Target, an amidase from Pseudonocardiaceae: MRIAITLAAAAIALSACGMPDQDSDQGADGSPQAAPTTETTTSAPATAQTTEKPRSTPSAGTKQVRIVDFVFEPGDITVPVGTTVVWQQLDDSTHTVDFDDGEKSGDMAKGDTYRHTFDTPGKYPYLCFYHPRMTGTVTVTG

Starting binder, a nanobody: QVQLQESGGGLVQPGGSLRLSCAASGTLSVLIAAGWYRQAPGKERELVASIAIDGRTRYAESVEGRFTISRDNVKNTLYLQMNSLKPEDTAMYYCRDFTRGSWGQGTQVTVSS

Here is the predicted structure of the unmutated complex.
């Protein structure tokens, strides 16, 4: 007698949170198979995220910095006060964003992001703790 | 590619000490920025100690004052001296190269009376 214990792990149903949205309108009265293609419209997900982008003014917007190939790119940036800077970690190595004033991201693995909003004008140099030749500067004007 | 080999784990009584070693080999096998992680059963892997390319170190709060990370760049080896060991330090310990992202296969540390 063999006991095949099936690992029922496959039920990680992520996503699919379709949304509380919208349906409604389809006069689908019972003939479902009209064409699945009709629904490719389900790109709806983009809808929820799209509302974010153009709503802010340029001066209070967001600036991206990539962490890639052991550099911060761009390494030196100038932004107005109120800007949120977003670092995106794209390296397999471990990196940090450590500012001279003590603000720090903590360890960042590939895929992590770190955000910081600068509310006071000034120069804010930073580096990676593990690779101190990886340096950058945020200059905040205002 | 860097190959990492940990050693030095074992069974020890509370209050005892162990020294873990992580030897790196392969092309360009210098361990410069690196760290030790541990994973206890049922827990996520956590950083225990790390050393930056310029020699600065960081430690998890739970081990500070008891553990010391160091490296020997001539032997291309990373060490973790673990003193005053507690049962809570029982875990598989892994070293990681922070330049290439490589992991070793781990060495078991068991602290038990």
């Amino acid at each position: 007698m063999r006991i095949a214990i099936t690992l029922a792990a496959a039920a990680i149903a992520l996503s699919a949170c379709g949304m509380p949205d919208q349906d409604s309108d389809q006069g689908a009265d019972g003939s479902p198979q009209a064409a699945p293609t009709t629904e490719t419209t389900t790109s709806a997900p983009a809808t929820a995220q799209t509302t974010e982008k153009p709503r802010s003014t340029p001066s209070a917007g967001t600036k991206q910095v990539r962490i890639v190939d052991f550099v911060f790119e761009p390494g030196d940036i100038t932004v107005p006060v109120g800007t949120t800077v977003v670092w995106q970690q794209l390296d397999d190595s471990t990196h940090t964003v450590d500012f001279d004033d003590g603000e720090k991201s903590g360890d960042m693995a590939k895929g992590d992001t770190y955000r910081h909003t600068f509310d006071t004008p000034g120069k804010y140099p930073y580096l990676c703790f593990y690779h101190p030749r990886m340096t950058g500067t945020v200059t905040v004007t205002g | 590619q860097v190959q990492l080999q940990e050693s030095g784990g074992g069974l020890v009584q509370p209050g005892g000490s162990l020294r873990l070693s992580c030897a790196a080999s392969g092309t360009l096998s210098v361990l410069i920025a690196a760290g030790w992680y541990r994973q206890a059963p049922g827990k996520e892997r956590e950083l225990v100690a790390s050393i930056a390319i310029d020699g600065r170190t960081r430690y998890a709060e739970s081990v500070e004052g008891r553990f010391t990370i160091s490296r020997d760049n001539v032997k291309n080896t990373l060490y973790l001296q673990m003193n005053s060991l507690k049962p809570e330090d029982t875990a598989m310990y892994y070293c990681r190269d922070f330049t290439r992202g490589s992991w070793g296969q781990g060495t078991q540390v068991t602290v038990s009376s």

The site lies in the target's loops and includes Asp92, Ser93, Thr94, Asp98, Lys104, Asp107 and a stretch of ring-bearing side chains: Phe129, Tyr130, His131 and Pro132. All structures and binding effects here are predictions, not measurements. Mutations are always in the binder, and numbering is sequential along each chain, with no antibody scheme.

## Round 1: positions 56 and 99

Q: The starting nanobody has no reliable pose from which to read contacts. What follows from mutating arginine 56 to asparagine in CDR2 and threonine 99 to aspartate in CDR3?

A: Predicted binding is stronger, and this becomes the running best. Asn56 rests against target Phe129, while Asp99 hydrogen-bonds to target His131 and makes a backbone hydrogen bond to target Ser93. These contacts plausibly anchor both loops, though neither mutation can be credited alone.

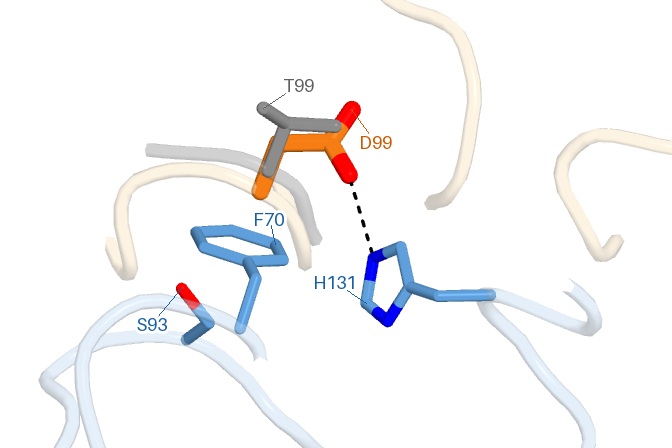
Threonine 99 (old, gray) to aspartate (new, orange), with target Phe70, Ser93 and His131 (blue). These views use one predicted model apiece and draw its polar contacts as dashes; the text counts only contacts that most of the models share.

## Round 2: position 98

Q: In CDR3, Phe98 lies against target Thr94 and Tyr130, and its backbone hydrogen-bonds to that of Thr94. What does phenylalanine 98 to glutamine do?

A: The modelled interface improves greatly, and the mutation is kept. Gln98 retains those contacts and adds hydrogen bonds to target Thr94, Asp107 and Tyr130. The binder repositions, and its framework Tyr37 also bonds to target Asp107. An amide can donate and accept hydrogen bonds, which probably suits these polar neighbours better than a phenyl ring.

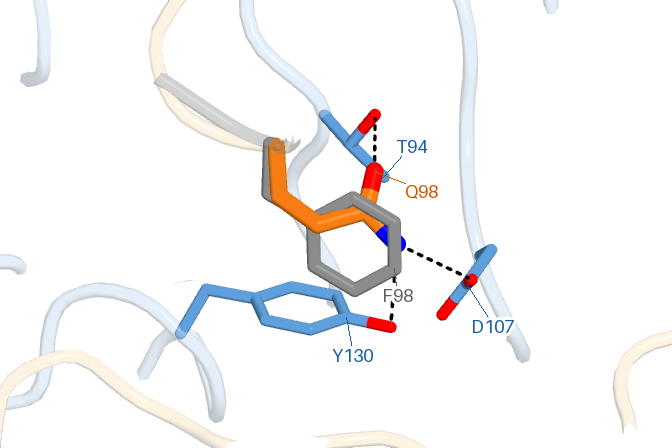
Phenylalanine 98 to glutamine, overlaid on the new pose, with target Thr94, Asp107 and Tyr130.

## Round 3: positions 33, 50 and 51

Q: Ala33 in CDR1 touches target Tyr130. In CDR2, Ser50 sits against target Phe129 and Tyr130, hydrogen-bonding to the latter, and Ile51 grazes both. How do alanine 33 to valine, serine 50 to tyrosine and isoleucine 51 to leucine fare?

A: They are predicted to diminish binding sharply and are dropped. No dependable pose remains. Crowding of the target's rings by larger side chains at 33 and 50 is a likely cause, but the effects cannot be separated.

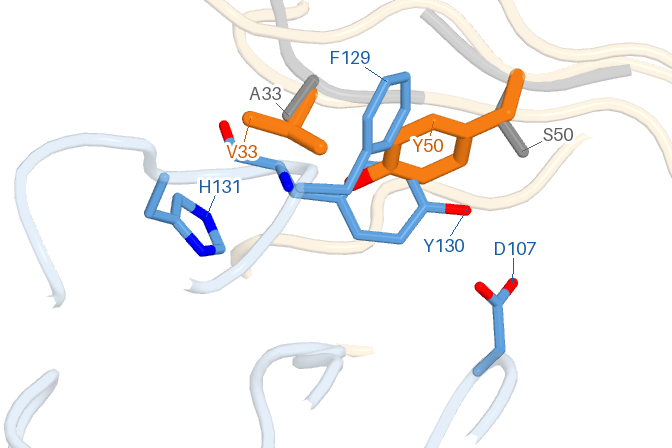
Serine 50 to tyrosine and alanine 33 to valine, placed on the earlier pose, with target Asp107, Phe129, Tyr130 and His131.

## Round 4: positions 53, 56 and 98

Q: Ile53 in CDR2 pairs backbones with target Tyr130 and leans on target His131 and Pro132. Binder Asn56 meets target Phe129, and binder Gln98 holds its hydrogen-bond network. What comes of isoleucine 53 to serine, asparagine 56 to phenylalanine and glutamine 98 to methionine?

A: The modelled interface deteriorates, so the running best stands. In an altered pose, Ser53 keeps the pairing but trades its packing for another bond to the backbone of target Tyr130. Phe56 still meets target Phe129. Met98 preserves the packing and backbone bond but lacks glutamine's side-chain hydrogen bonds, a plausible source of the loss.

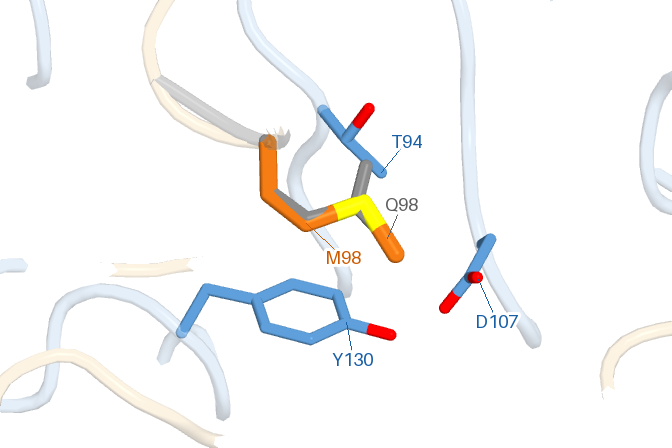
Glutamine 98 to methionine, overlaid on the new pose, with target Thr94, Asp107 and Tyr130.

## Round 5: position 31

Q: Leu31 in CDR1 makes no lasting contact with the target. What is the effect of leucine 31 to isoleucine?

A: It is predicted to boost binding and joins the running best. Ile31 makes no lasting contact either. The pose moves, and binder Arg96 loses a hydrogen bond to target Thr94, so the contacts do not explain the gain.

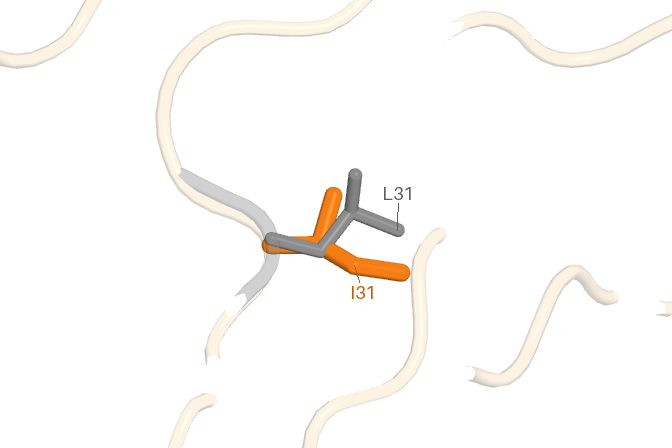
Leucine 31 to isoleucine, overlaid on the new pose, with no target residue near enough to draw.

## Round 6: position 100

Q: Arg100 in CDR3 only brushes target Asp92. How does arginine 100 to isoleucine compare?

A: Predicted binding is essentially unchanged, and arginine stays. Ile100 skims target Asp92 and Ser93, and binder Arg96 regains its bond to target Thr94 as the pose adjusts. The positive charge at 100 seems to contribute little.

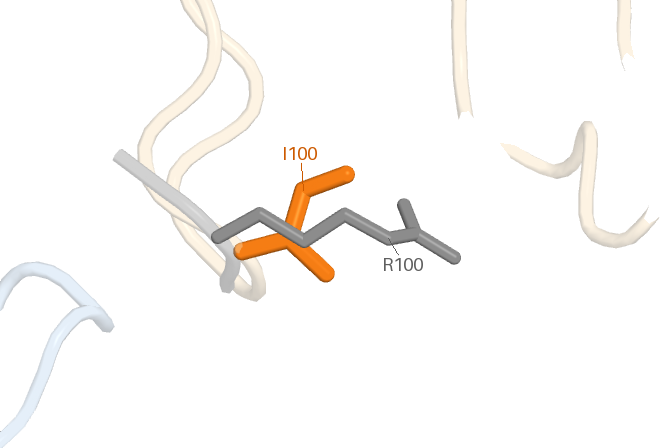
Arginine 100 to isoleucine, with no target residue near enough to draw.

## Round 7: positions 58 and 101

Q: Arg58 in CDR2 forms a salt bridge with target Asp98 and lies against target Phe129 and the like-charged Lys104. Gly101 in CDR3 grazes target Asp92 and Ser93. What about arginine 58 to tryptophan with glycine 101 to tyrosine?

A: Predicted binding is far weaker, and both are discarded. The variant has no trustworthy pose. Tryptophan cannot replace the salt bridge, and tyrosine adds bulk where there was no side chain; either could be responsible.

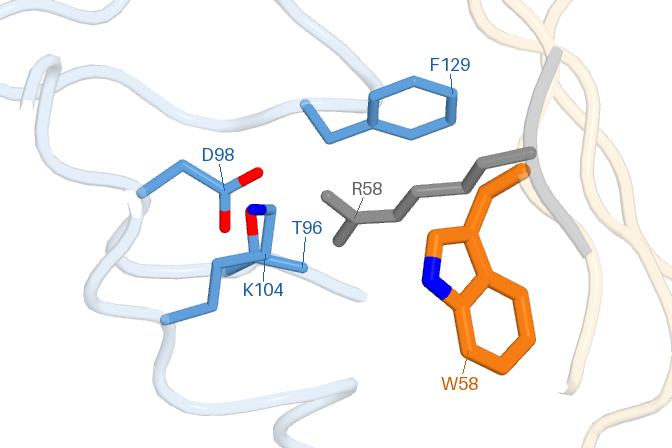
Arginine 58 to tryptophan, placed on the earlier pose, with target Thr96, Asp98, Lys104 and Phe129.

## Round 8: positions 28 and 98

Q: Leu28 in CDR1 has no stable target partner, whereas binder Gln98 bonds to target Thr94, Asp107 and Tyr130. What happens with leucine 28 to glycine and glutamine 98 to methionine?

A: The pair is predicted to diminish binding and is not kept. Gly28 finds no partner, and Met98 again packs without the amide's hydrogen bonds, which probably accounts for the decline. The pose also changes, and binder Ser50 comes off target Phe129.

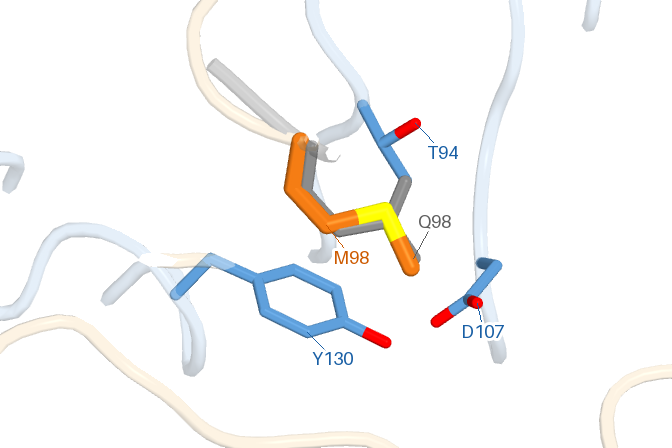
Glutamine 98 to methionine, with target Thr94, Asp107 and Tyr130.

## Round 9: position 50

Q: Binder Ser50 contacts the aromatic target residues Phe129 and Tyr130 and hydrogen-bonds to the tyrosine. What does serine 50 to tryptophan bring?

A: The modelled interface deteriorates severely, so serine remains. The binder can no longer be placed with confidence. Aromatic neighbours can reward another ring, but this spot apparently lacks room, consistent with the tyrosine variant of round 3.

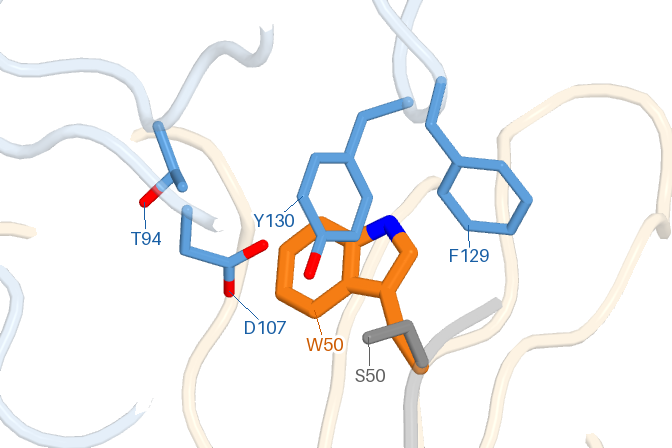
Serine 50 to tryptophan, placed on the earlier pose, with target Thr94, Asp107, Phe129 and Tyr130.

## Round 10: position 28

Q: Binder Leu28 has no persistent target contact. What does leucine 28 to glycine do alone?

A: Predicted binding holds about level, and the running best stands. The pose moves, but Gly28 remains unengaged. This points to methionine as the costly mutation in round 8.

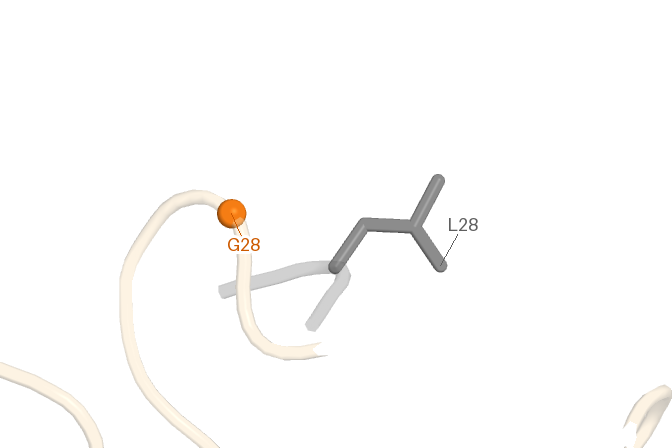
Leucine 28 to glycine, overlaid on the new pose, with no target residue near enough to draw.

## Round 11: positions 28 and 53

Q: In the running best, Ile53 now makes only its backbone bond with target Tyr130, and Leu28 is unengaged. What results from leucine 28 to glycine plus isoleucine 53 to serine?

A: The modelled interface is about as good as before, and neither is adopted. The binder resettles, and its Ser53 adds a hydrogen bond to the backbone of target Tyr130. That bond may merely repay the cost of displacing water.

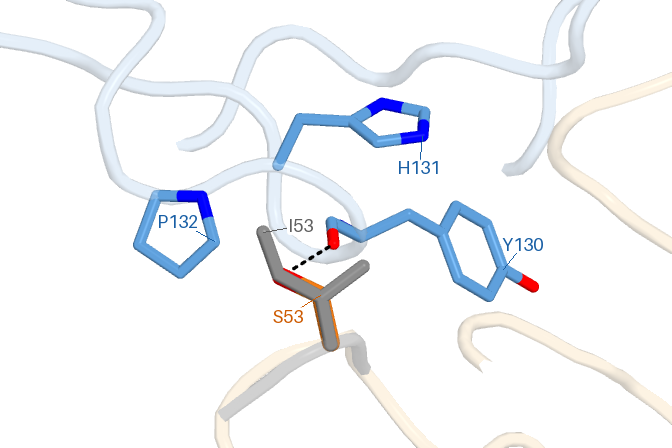
Isoleucine 53 to serine, with target Tyr130, His131 and Pro132.

## Round 12: positions 33 and 98

Q: Binder Ala33 and Gln98 both press against target Tyr130, with the glutamine also supplying its hydrogen bonds. How do alanine 33 to glycine and glutamine 98 to methionine fare?

A: Predicted binding is much weaker, and the pair is rejected. Gly33 loses hold of target Tyr130, Met98 lacks the side-chain bonds, and binder Ser50 leaves target Phe129. The drop exceeds those of the earlier methionine variants, suggesting that alanine's methyl group provides useful packing.

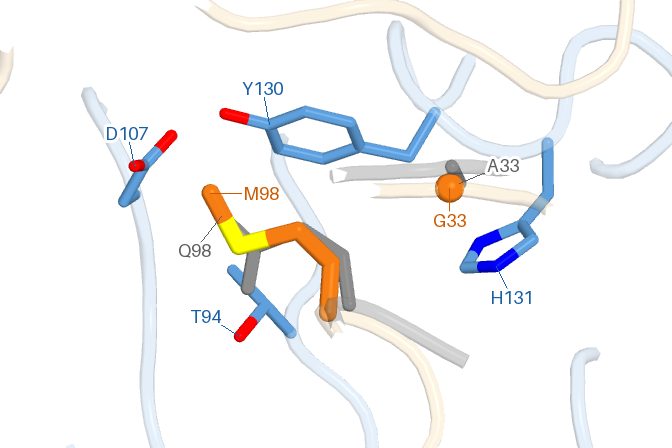
Glutamine 98 to methionine and alanine 33 to glycine, with target Thr94, Asp107, Tyr130 and His131.

## Round 13: position 57

Q: Thr57 in CDR2 has a glancing contact with target Phe129. What follows from threonine 57 to leucine?

A: There is little change in predicted binding, and threonine stays. Leu57 is equally peripheral. In the adjusted pose, binder Arg96 bonds to target Thr94, while binder Ser50 leaves target Phe129 and binder Gln98 loses its bond to target Asp107. These changes may roughly cancel.

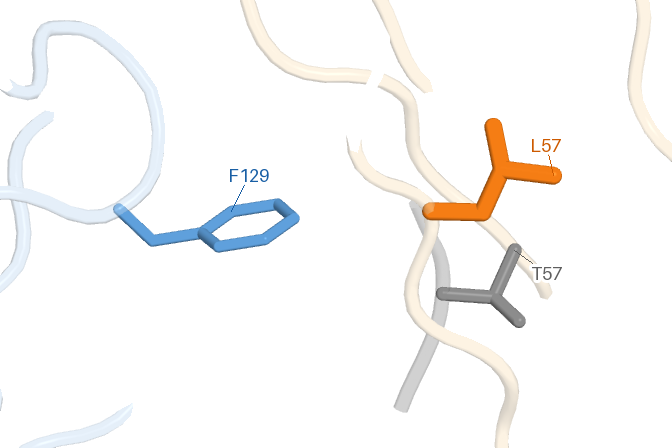
Threonine 57 to leucine, with target Phe129.

## Round 14: position 98

Q: Binder Gln98 bonds to target Thr94 through its backbone and to target Thr94, Asp107 and Tyr130 through its side chain. What does glutamine 98 to proline do?

A: It is predicted to diminish binding drastically and is set aside. No credible pose emerges. Proline has neither a backbone NH nor a polar side chain, and it restricts loop shape, so it may disrupt both kinds of bond.

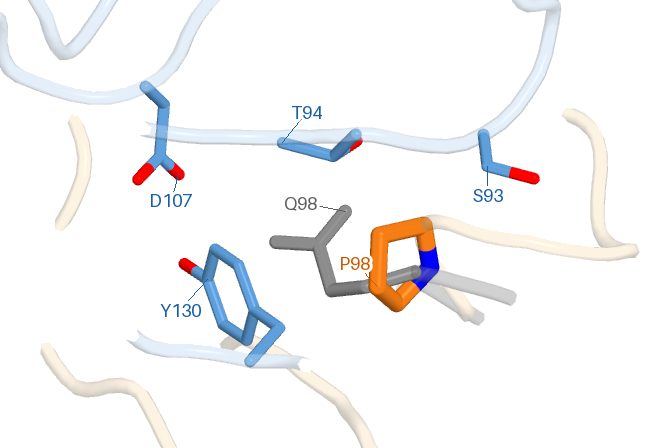
Glutamine 98 to proline, placed on the earlier pose, with target Ser93, Thr94, Asp107 and Tyr130.

## Round 15: positions 28, 32 and 53

Q: Leu28 and Ile32 in CDR1 lack stable target contacts, and binder Ile53 pairs backbones with target Tyr130. What comes of leucine 28 to glycine, isoleucine 32 to tyrosine and isoleucine 53 to serine?

A: The modelled interface improves, and all three enter the running best. The pose changes, and Ser53 again adds its bond to the backbone of target Tyr130. Only Tyr32 distinguishes this from round 11, so it appears to supply the gain in this combination. Like Gly28, it makes no consistent target contact, leaving the mechanism unexplained.

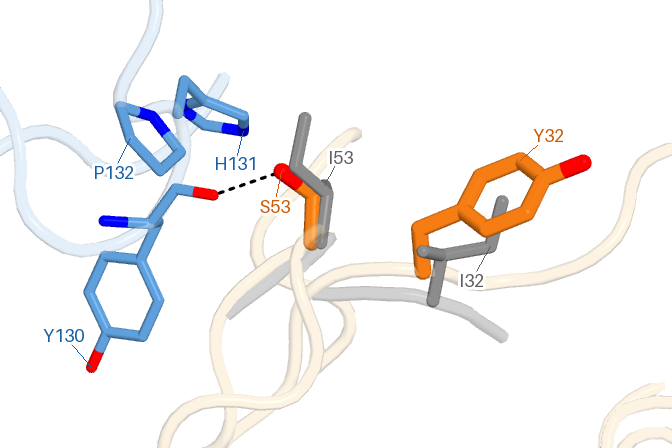
Isoleucine 53 to serine and isoleucine 32 to tyrosine, overlaid on the new pose, with target Tyr130, His131 and Pro132.

## What the target wants

The best design overall comes from round 15: QVQLQESGGGLVQPGGSLRLSCAASGTGSVIYAAGWYRQAPGKERELVASIASDGNTRYAESVEGRFTISRDNVKNTLYLQMNSLKPEDTAMYYCRDQDRGSWGQGTQVTVSS

It carries Gly28, Ile31, Tyr32, Ser53, Asn56, Gln98 and Asp99. Its interface is modelled with confidence, and predicted binding is far stronger than at the start.

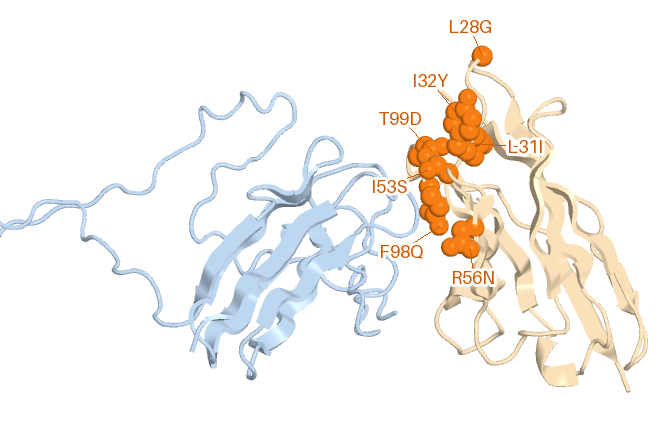
The final complex, with the target pale blue, the binder pale orange and side chains that differ from the start as orange spheres.

The predictions favor a binder that surrounds target Phe129 and Tyr130 with compact side chains: alanine at 33 and 52, serine at 50 and asparagine at 56. Binder position 53 pairs backbones with target Tyr130 as either serine or isoleucine.

Around these rings, they favor polar partners, most clearly glutamine at binder position 98 for target Thr94, Asp107 and Tyr130. Binder Asp99, Tyr37 and Arg58 pair with target His131, Asp107 and Asp98 respectively, though none is tested alone. In CDR1, Ile31 and Tyr32 seem to help indirectly.

The predictions disfavor a bulky aromatic at binder position 50 and methionine, phenylalanine or proline at 98. Less certainly, since the evidence comes from combined mutations, they also argue against replacing binder Ala33 with glycine or valine, or putting large rings at 58 and 101.